The target is a Ty3 transposon capsid-like protein domain-containing protein from Solanum, possibly a single domain of it.

Target sequence: MLSQAVTNYVGQQRGARQEGADTSRIREFLRMNPPSFTGSSTTEDPENFIEELKKVFDVMHVADTERVELAAYQLKNIARTWFDQWKGGSAEDAPPASWACFEEAFLGHFFP

Starting minibinder sequence: SLSPKQIYNRADNFITLLEREREASLEKVEEDEDASEEDIDFAKRVIRMIENGKSRDELMKFLQKNADKMLKVFDIILA

In silico complex, binder last:
């Protein structure tokens, strides 16, 4: 009984309805007019995309564990397909990717 | 005034928000004292386009064609 109640509460924090809290951060994030990145355009600068997002995250005080999730919303087209494949290669129980890990992978792929 | 590129980025972020929070976003527009009935109808129309499975390209074209209204409604939602 108690463990199920505690598990349901913790599960809501980790999984299902965390969108409410994440929603609060997404609105704050979008107020900053963050850039998006498609991977489709020769005029896109992957380093500038990363730099601009880091500035936004620093101003918002976004924790490292939340940065990759917010950045993912700004990945479109080819970049979104790459992100889904990159993340899908991780074990399901693996910890969330760090920003440093994401940045290295992203720039390694889009900035030859 | 905003450049075409800046309008594109705002429209893209507007779609991103509505894909995540269309019910809460509509509520914010409906409850806002400065929102007109036209603003509410615009938000409802975009939400319906998303719910009917319109492509992101089609949504982007619609929002860019209606940039002034989109910017107003988005500011209300983000307030």
């Amino acid at each position: 009984m108690l463990s199920q109640a505690v598990t349901n509460y913790v599960g809501q924090q980790r999984g299902a309805r965390q969108e409410g809290a994440d929603t609060s951060r997404i609105r704050e994030f979008l107020r900053m007019n963050p850039p998006s990145f498609t991977g489709s355009s020769t005029t896109e600068d992957p380093e500038n995309f990363i730099e601009e997002l880091k500035k936004v995250f620093d101003v918002m005080h976004v924790a490292d564990t939340e940065r990759v999730e917010l950045a993912a919303y700004q990945l479109k087209n080819i970049a979104r397909t790459w992100f889904d494949q990159w993340k899908g290669g991780s074990a399901e129980d693996a910890p969330p990717a760090s920003w440093a890990c994401f940045e290295e992978a992203f720039l390694g792929h889009f900035f030859p | 005034s905003l450049s075409p590129k800046q309008i594109y980025n705002r429209a893209d972020n507007f779609i991103t928000l509505l894909e995540r929070e269309r019910e809460a976003s509509l509520e914010k527009v409906e409850e806002d004292e400065d929102a007109s009935e036209e603003d509410i109808d615009f938000a409802k129309r975009v939400i319906r386009m998303i719910e009917n499975g319109k492509s992101r390209d089609e949504l982007m074209k619609f929002l860019q064609k209606n940039a002034d209204k989109m910017l107003k409604v988005f500011d209300i939602i983000l307030a």

All structures and effects on binding described here are computed, and none has been measured.

The Arg10Leu mutant ranks worse than the starting design. Arg10, on the binder's first helix, lies against the target's loop residue Asn33 and hydrogen bonds to it. Leucine keeps the contact but can bond only through its backbone, and the binder shifts, bringing its Asn13 into a hydrogen bond with Asn33. This polar spot probably suits a side chain that can bond to it directly.

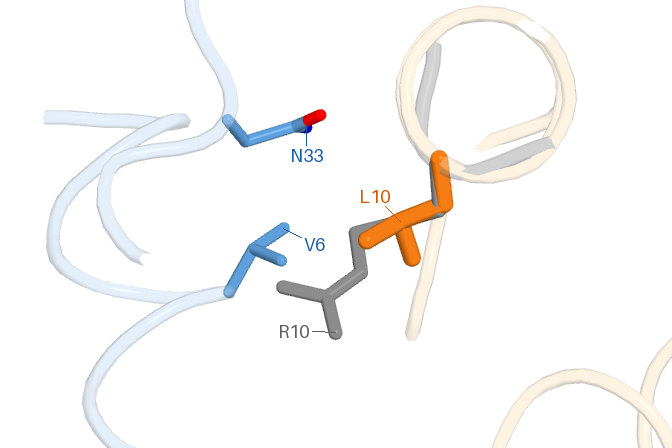
Arg10Leu near target Val6 and Asn33, with the old binder laid onto the new pose; in close-ups the old side chain is gray, the new one orange and target residues blue. Each close-up shows one of several predicted models, with close polar atoms joined by dashes; the text follows the consensus of the predictions, so the two can differ.

With Arg10Ser and Glu21Met together, the modelled interface deteriorates. Serine hardly reaches target Asn33. Methionine, farther along the first helix, still touches target Thr23 but gives up the glutamate's hydrogen bond to it and its salt bridge with target Arg27. Binder Leu78 also loses contact with target Arg31. The cost cannot be divided between the mutations.

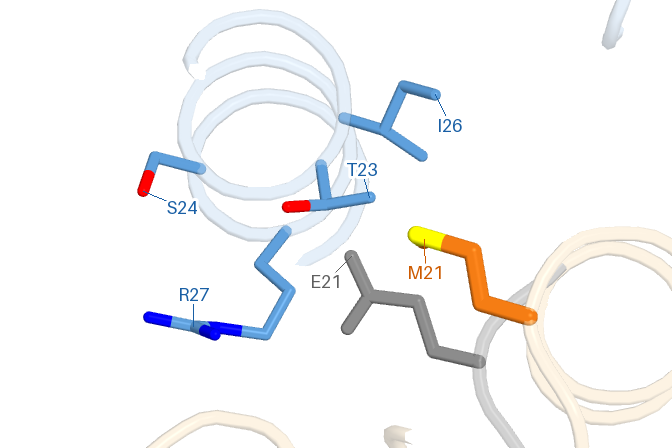
Glu21Met with target Thr23, Ser24, Ile26 and Arg27.

Asn9Ser is predicted to diminish binding. Binder Asn9 hydrogen bonds to the backbone of target Pro34, whereas the shorter serine only grazes the loop. Binder Asn13 loses its own bond to that backbone, Arg10 sits less closely against Asn33, and the Glu21 salt bridge goes, suggesting that the helix is less well seated.

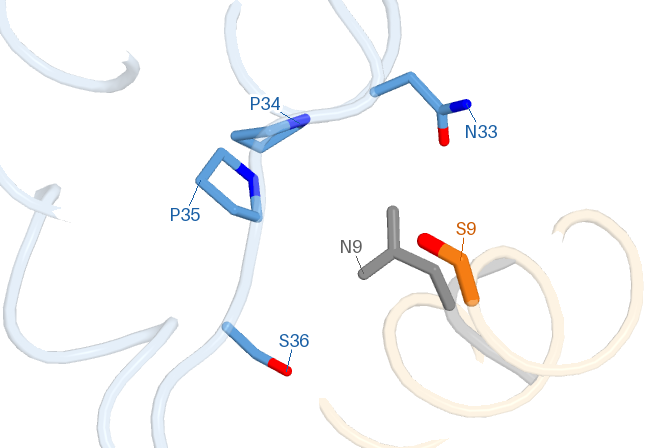
Asn9Ser beside target Asn33, Pro34, Pro35 and Ser36.

The mutant carrying Glu21Leu and Ala79Gln ranks better and becomes the running best, so both mutations are carried forward. Leu21 trades the glutamate's polar bonds for nonpolar contact with target Thr23 and Ile26. At the binder's C-terminus, glutamine only brushes target Arg31, as alanine did. Covering Ile26 is a plausible source of the gain, although neither mutation is tested alone.

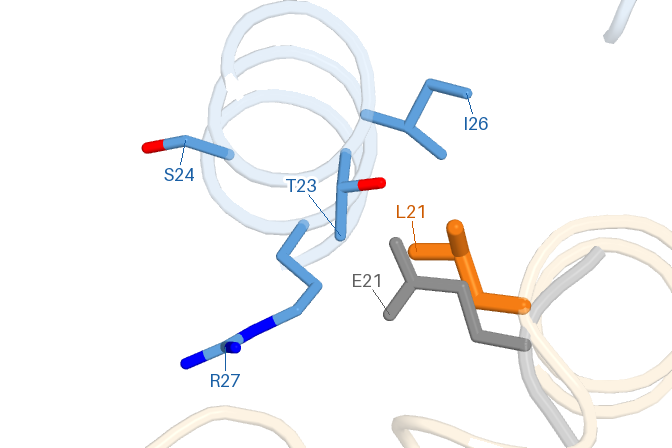
Glu21Leu with target Thr23, Ser24, Ile26 and Arg27.

Leu78Ala is computed to be unfavorable. Leu78, on the binder's fifth helix, rests against target Arg27, Leu30 and Arg31, where the arginine stems and the leucine offer a nonpolar surface. Alanine retains only the contact and backbone hydrogen bond with Arg31. The binder shifts, its Phe74 meets Arg31, and its Asn9 lets go of Pro34. The leucine's bulk seems necessary to cover this patch.

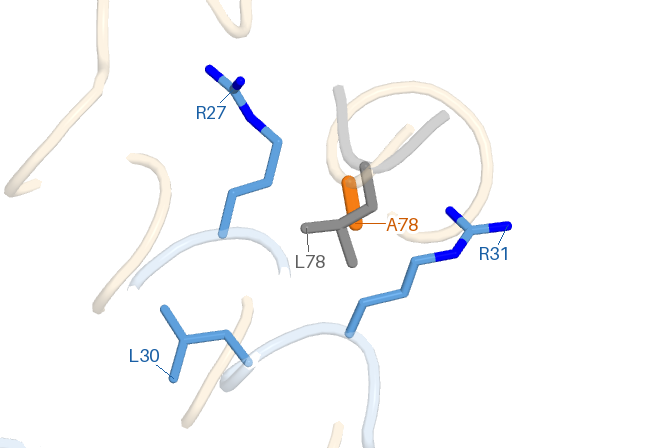
Leu78Ala against target Arg27, Leu30 and Arg31.

Arg20Ala improves the modelled interface and is kept in the running best. In the preceding design, binder Arg20 touches target Ile26 and Tyr73 but also brings its positive charge close to target Arg80. Alanine still meets Tyr73, and binder Thr16 gains contact with target Leu30. Relief of charge repulsion and a closer fit of the first helix are likely explanations.

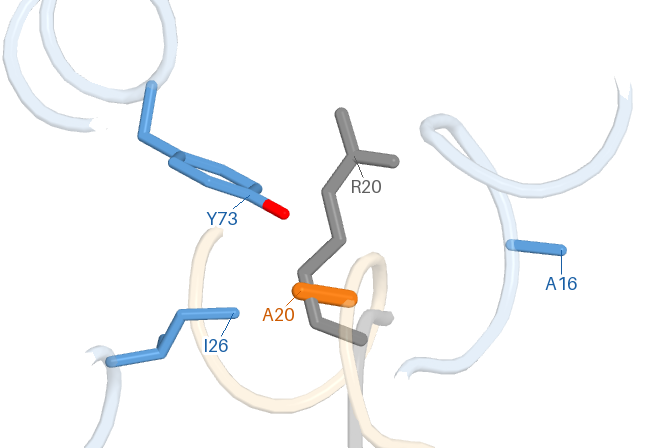
Arg20Ala among target Ala16, Ile26 and Tyr73.

Combining Thr16Ile with Glu19Ser gives a mutant that ranks worse. Binder Thr16 touches target Leu30 and Tyr73 while hydrogen bonding to target Lys76. Isoleucine preserves the nonpolar contacts but has no hydroxyl for Lys76, and binder Asp12 loses its bond to target Ser36. These polar losses may be responsible. Position 19 has no lasting target contact with either side chain, but an indirect effect remains possible.

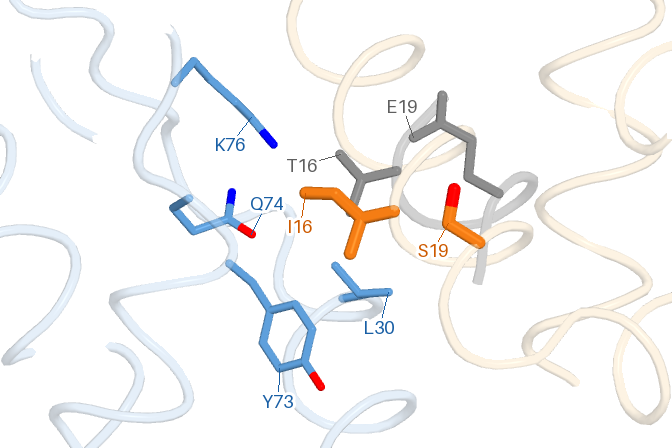
Thr16Ile and Glu19Ser, with target Leu30, Tyr73, Gln74 and Lys76.

Asn13His is predicted to diminish binding sharply. Binder Asn13 sits against target Leu30 and hydrogen bonds to both Gln74 and the Pro34 backbone. Histidine keeps all of this and also touches Asn33, but the binder moves. Its Arg10 leaves Asn33, and its Asp12 exchanges the bond to Ser36 for a salt bridge with Lys76. The larger ring may fit only at the expense of neighboring contacts.

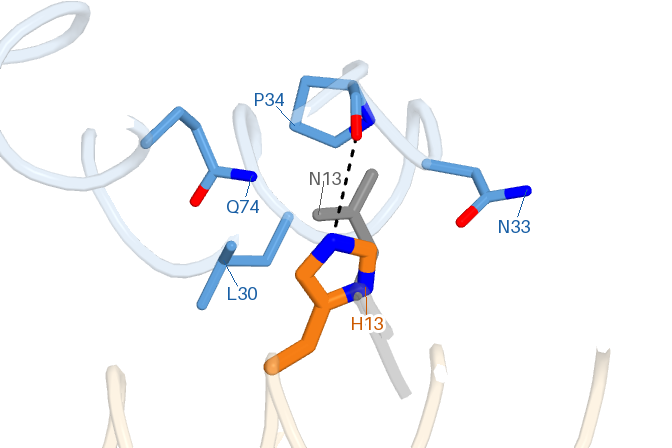
Asn13His among target Leu30, Asn33, Pro34 and Gln74.

The Asp12Arg mutant ranks far worse. On the binder's first helix, arginine hydrogen bonds to target Ser36 just as aspartate does, while binder Leu21 loses contact with Ile26 and binder Arg56 with Lys76. The contacts hardly explain so large a drop, but reversing the charge near the target's positive Lys76 is a possible cause.

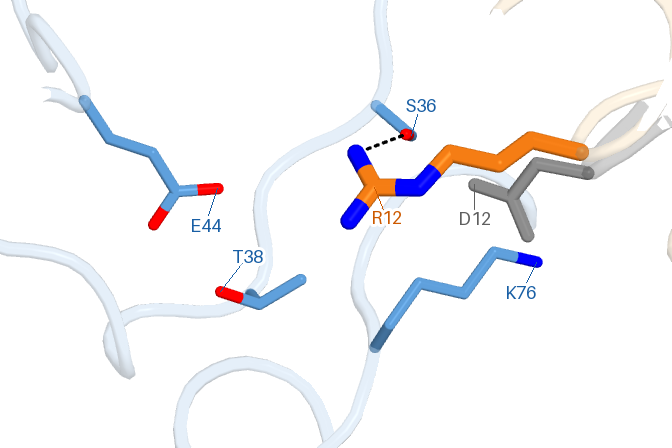
Asp12Arg near target Ser36, Thr38, Glu44 and Lys76.

Arg56Phe is computed to be strongly unfavorable. Arg56, on the binder's fourth helix, lies against target Lys76 despite their like charges. Phenylalanine removes that repulsion, yet the mutant cannot be placed reliably on the target, so there are no new contacts to explain the result.

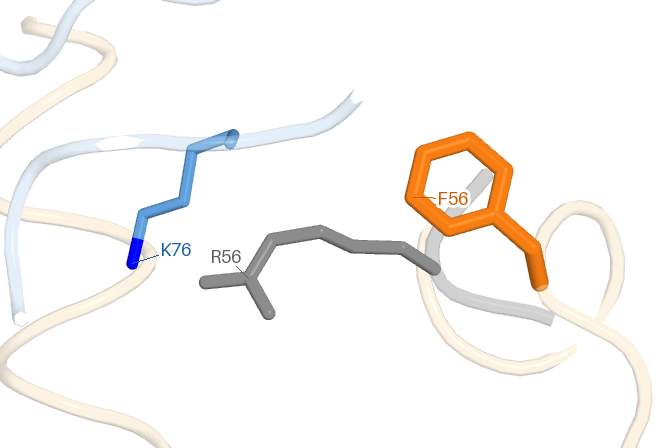
Arg56Phe near target Lys76, with the mutant laid onto the earlier design's pose.

Under Asn13Leu, the modelled interface deteriorates greatly. Leucine is close to asparagine in size but cannot hydrogen bond to target Gln74 or the Pro34 backbone. In a shifted pose it touches Asn33 and Pro34 instead of Leu30, and binder Arg10, Asp12 and Leu78 all lose interactions. Together with the histidine mutant, this suggests that the site needs both the shape and the polarity of asparagine.

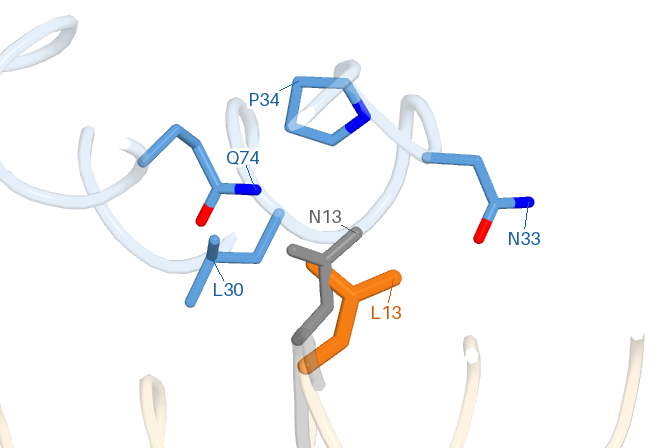
Asn13Leu among target Leu30, Asn33, Pro34 and Gln74.

Arg56His leaves the ranking about the same, and the running best keeps its arginine. Histidine makes no persistent target contact, and as the binder shifts, its Asp12 forms a salt bridge with target Lys76. The arginine's contact thus appears replaceable, and its loss alone is unlikely to explain the phenylalanine result.

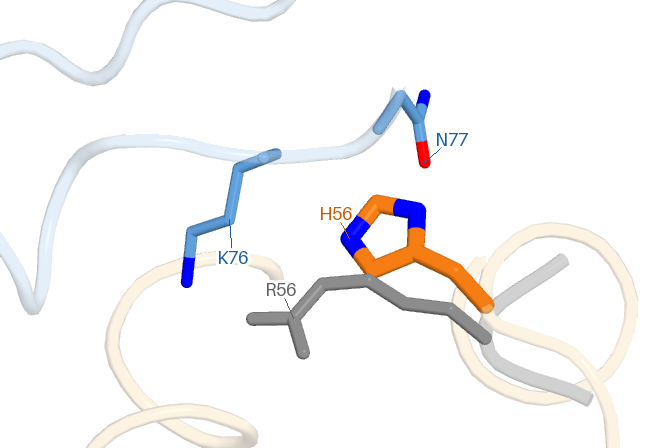
Arg56His near target Lys76 and Asn77.

Thr16Ser paired with Glu23Arg is predicted to diminish binding severely, and no dependable pose emerges. Serine keeps a hydroxyl but lacks the methyl group of Thr16, which may help it meet target Leu30 and Tyr73. Glu23, on the binder's second helix, has no regular target contact, but arginine there makes the binder more positive opposite a surface rich in basic residues. Either mutation could be responsible.

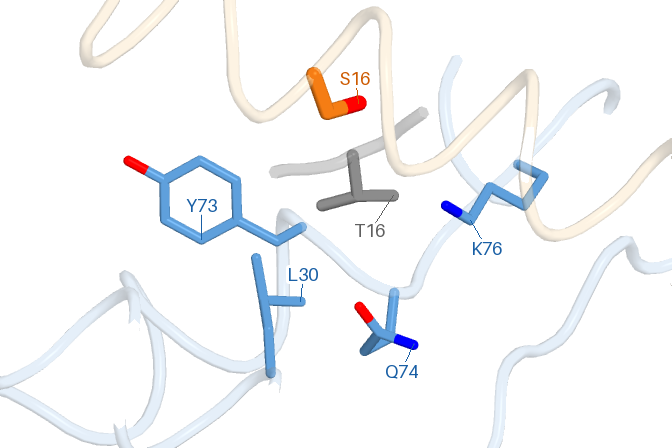
Thr16Ser with target Leu30, Tyr73, Gln74 and Lys76.

The mutant with Asn13Ile and Glu23Ala ranks far worse. Isoleucine touches target Leu30 and Asn33 but cannot supply the asparagine's bonds to Pro34 and Gln74. The binder shifts, parting its Arg10 from Asn33 and its Leu78 from Arg31. Binder position 23 stays out of the interface. The earlier mutants at position 13 make isoleucine the likelier cause, though it is not isolated here.

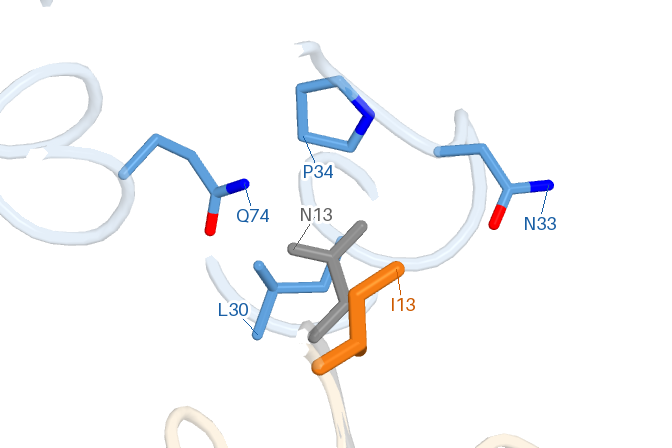
Asn13Ile among target Leu30, Asn33, Pro34 and Gln74.

Asn52Asp is computed to be roughly neutral and is not carried forward. This position on the binder's third helix has no sustained target contact with either side chain. Binder Leu78 loses contact with target Arg31, at no evident cost.

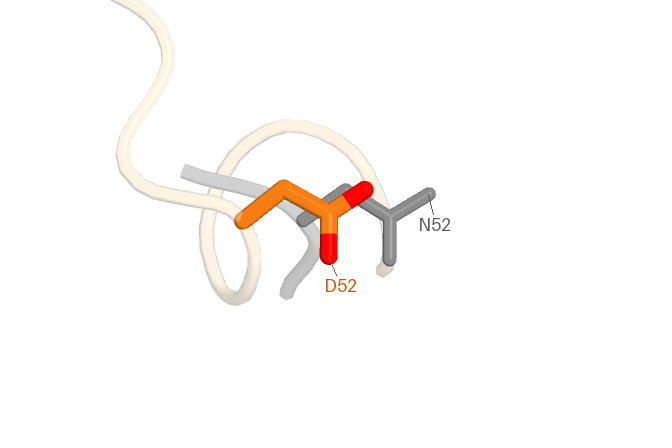
Asn52Asp, with no target residue close enough to be drawn.

Arg10Asn makes the modelled interface deteriorate. Asparagine is capable of hydrogen bonding, but it scarcely reaches target Asn33, which the arginine both touches and bonds to. Taken with the leucine and serine mutants, this suggests that binder position 10 needs length as well as a polar tip.

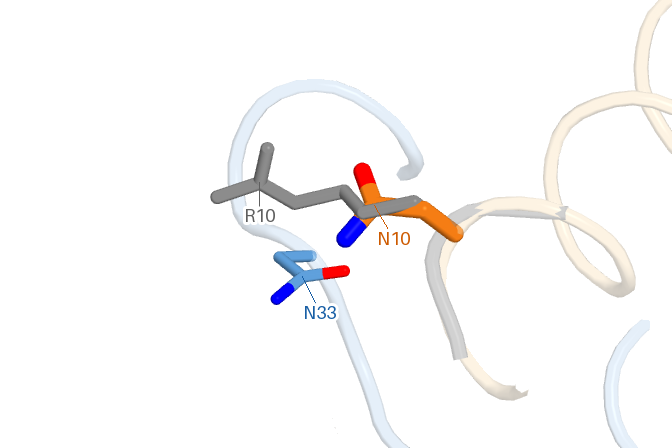
Arg10Asn beside target Asn33.

Lys28Leu is predicted to boost binding and joins the running best. Lys28, on the binder's second helix, holds a positive charge near target Arg27. Leucine makes only glancing contact with that arginine, so the gain probably comes from removing repulsion. The backbone of binder Ile77 now hydrogen bonds to Arg27, Leu78 gains contact with Leu30, and Asp12 meets Lys76, although Leu21 slips off Ile26.

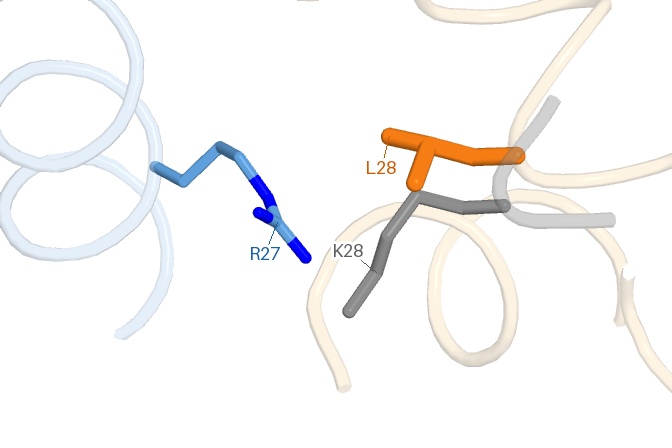
Lys28Leu beside target Arg27.

Together, Arg10Glu and Leu17Phe are computed to be highly unfavorable, leaving the binder's placement uncertain. Glutamate shortens and reverses the charge of the side chain that bonds to target Asn33. Phenylalanine puts a larger ring where Leu17, on the first helix, meets target Leu30, and may crowd it. Without a trustworthy pose or separate mutants, the cause is unresolved.

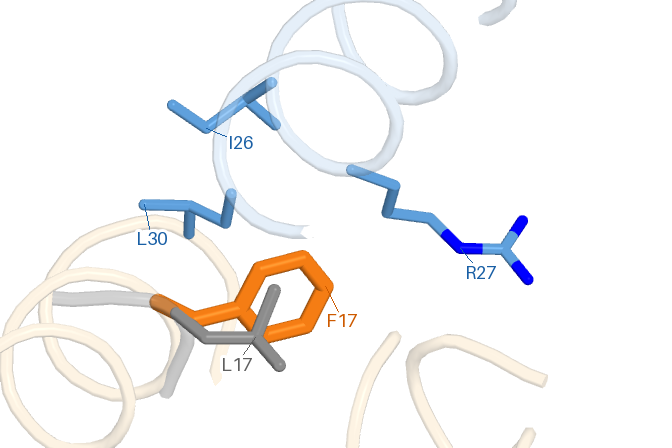
Leu17Phe near target Ile26, Arg27 and Leu30, with the mutant laid onto the earlier design's pose.

The overall best design carries Arg20Ala, Glu21Leu, Lys28Leu and Ala79Gln. It ranks far better than the start, and its interface is predicted with confidence.

Final minibinder sequence: SLSPKQIYNRADNFITLLEALREASLELVEEDEDASEEDIDFAKRVIRMIENGKSRDELMKFLQKNADKMLKVFDIILQ

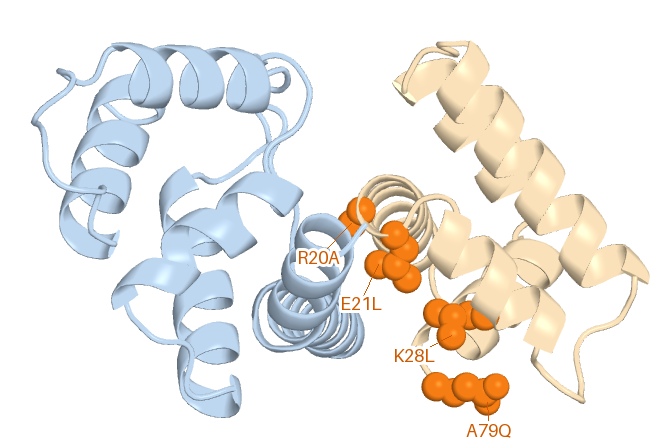
The whole final complex, with the target pale blue, the binder pale orange and side chains that differ from the start as orange spheres.

Against this target, the predictions favor a binder helix that combines precise polar contacts with nonpolar cover. On its polar stretch, they favor a long Arg10 reaching target Asn33, an acidic Asp12 by Ser36 and Lys76, and above all Asn13, bridging Gln74 and the Pro34 backbone. Asn9 is preferred to serine, although its bond to Pro34 is not a steady feature of the final model. Thr16 appears to suit the boundary, offering a hydroxyl to Lys76 and a nonpolar face to Leu30 and Tyr73.

Beyond that, the best model has Leu17 on target Leu30, a small Ala20 against Ile26 and Tyr73, and Leu21 against Thr23 and Arg27. At the binder's C-terminus, the predictions favor the bulk of Leu78 across Arg27, Leu30 and Arg31, while the backbone of residues 77 to 79 accepts hydrogen bonds from those arginines.

The predictions disfavor positive side chains at binder positions 12, 20 and 28, near target Lys76, Arg80 and Arg27 respectively. They also argue against larger or nonpolar replacements for Asn13, shorter side chains at positions 10 and 78, and phenylalanine at position 56, where arginine and histidine are both tolerated.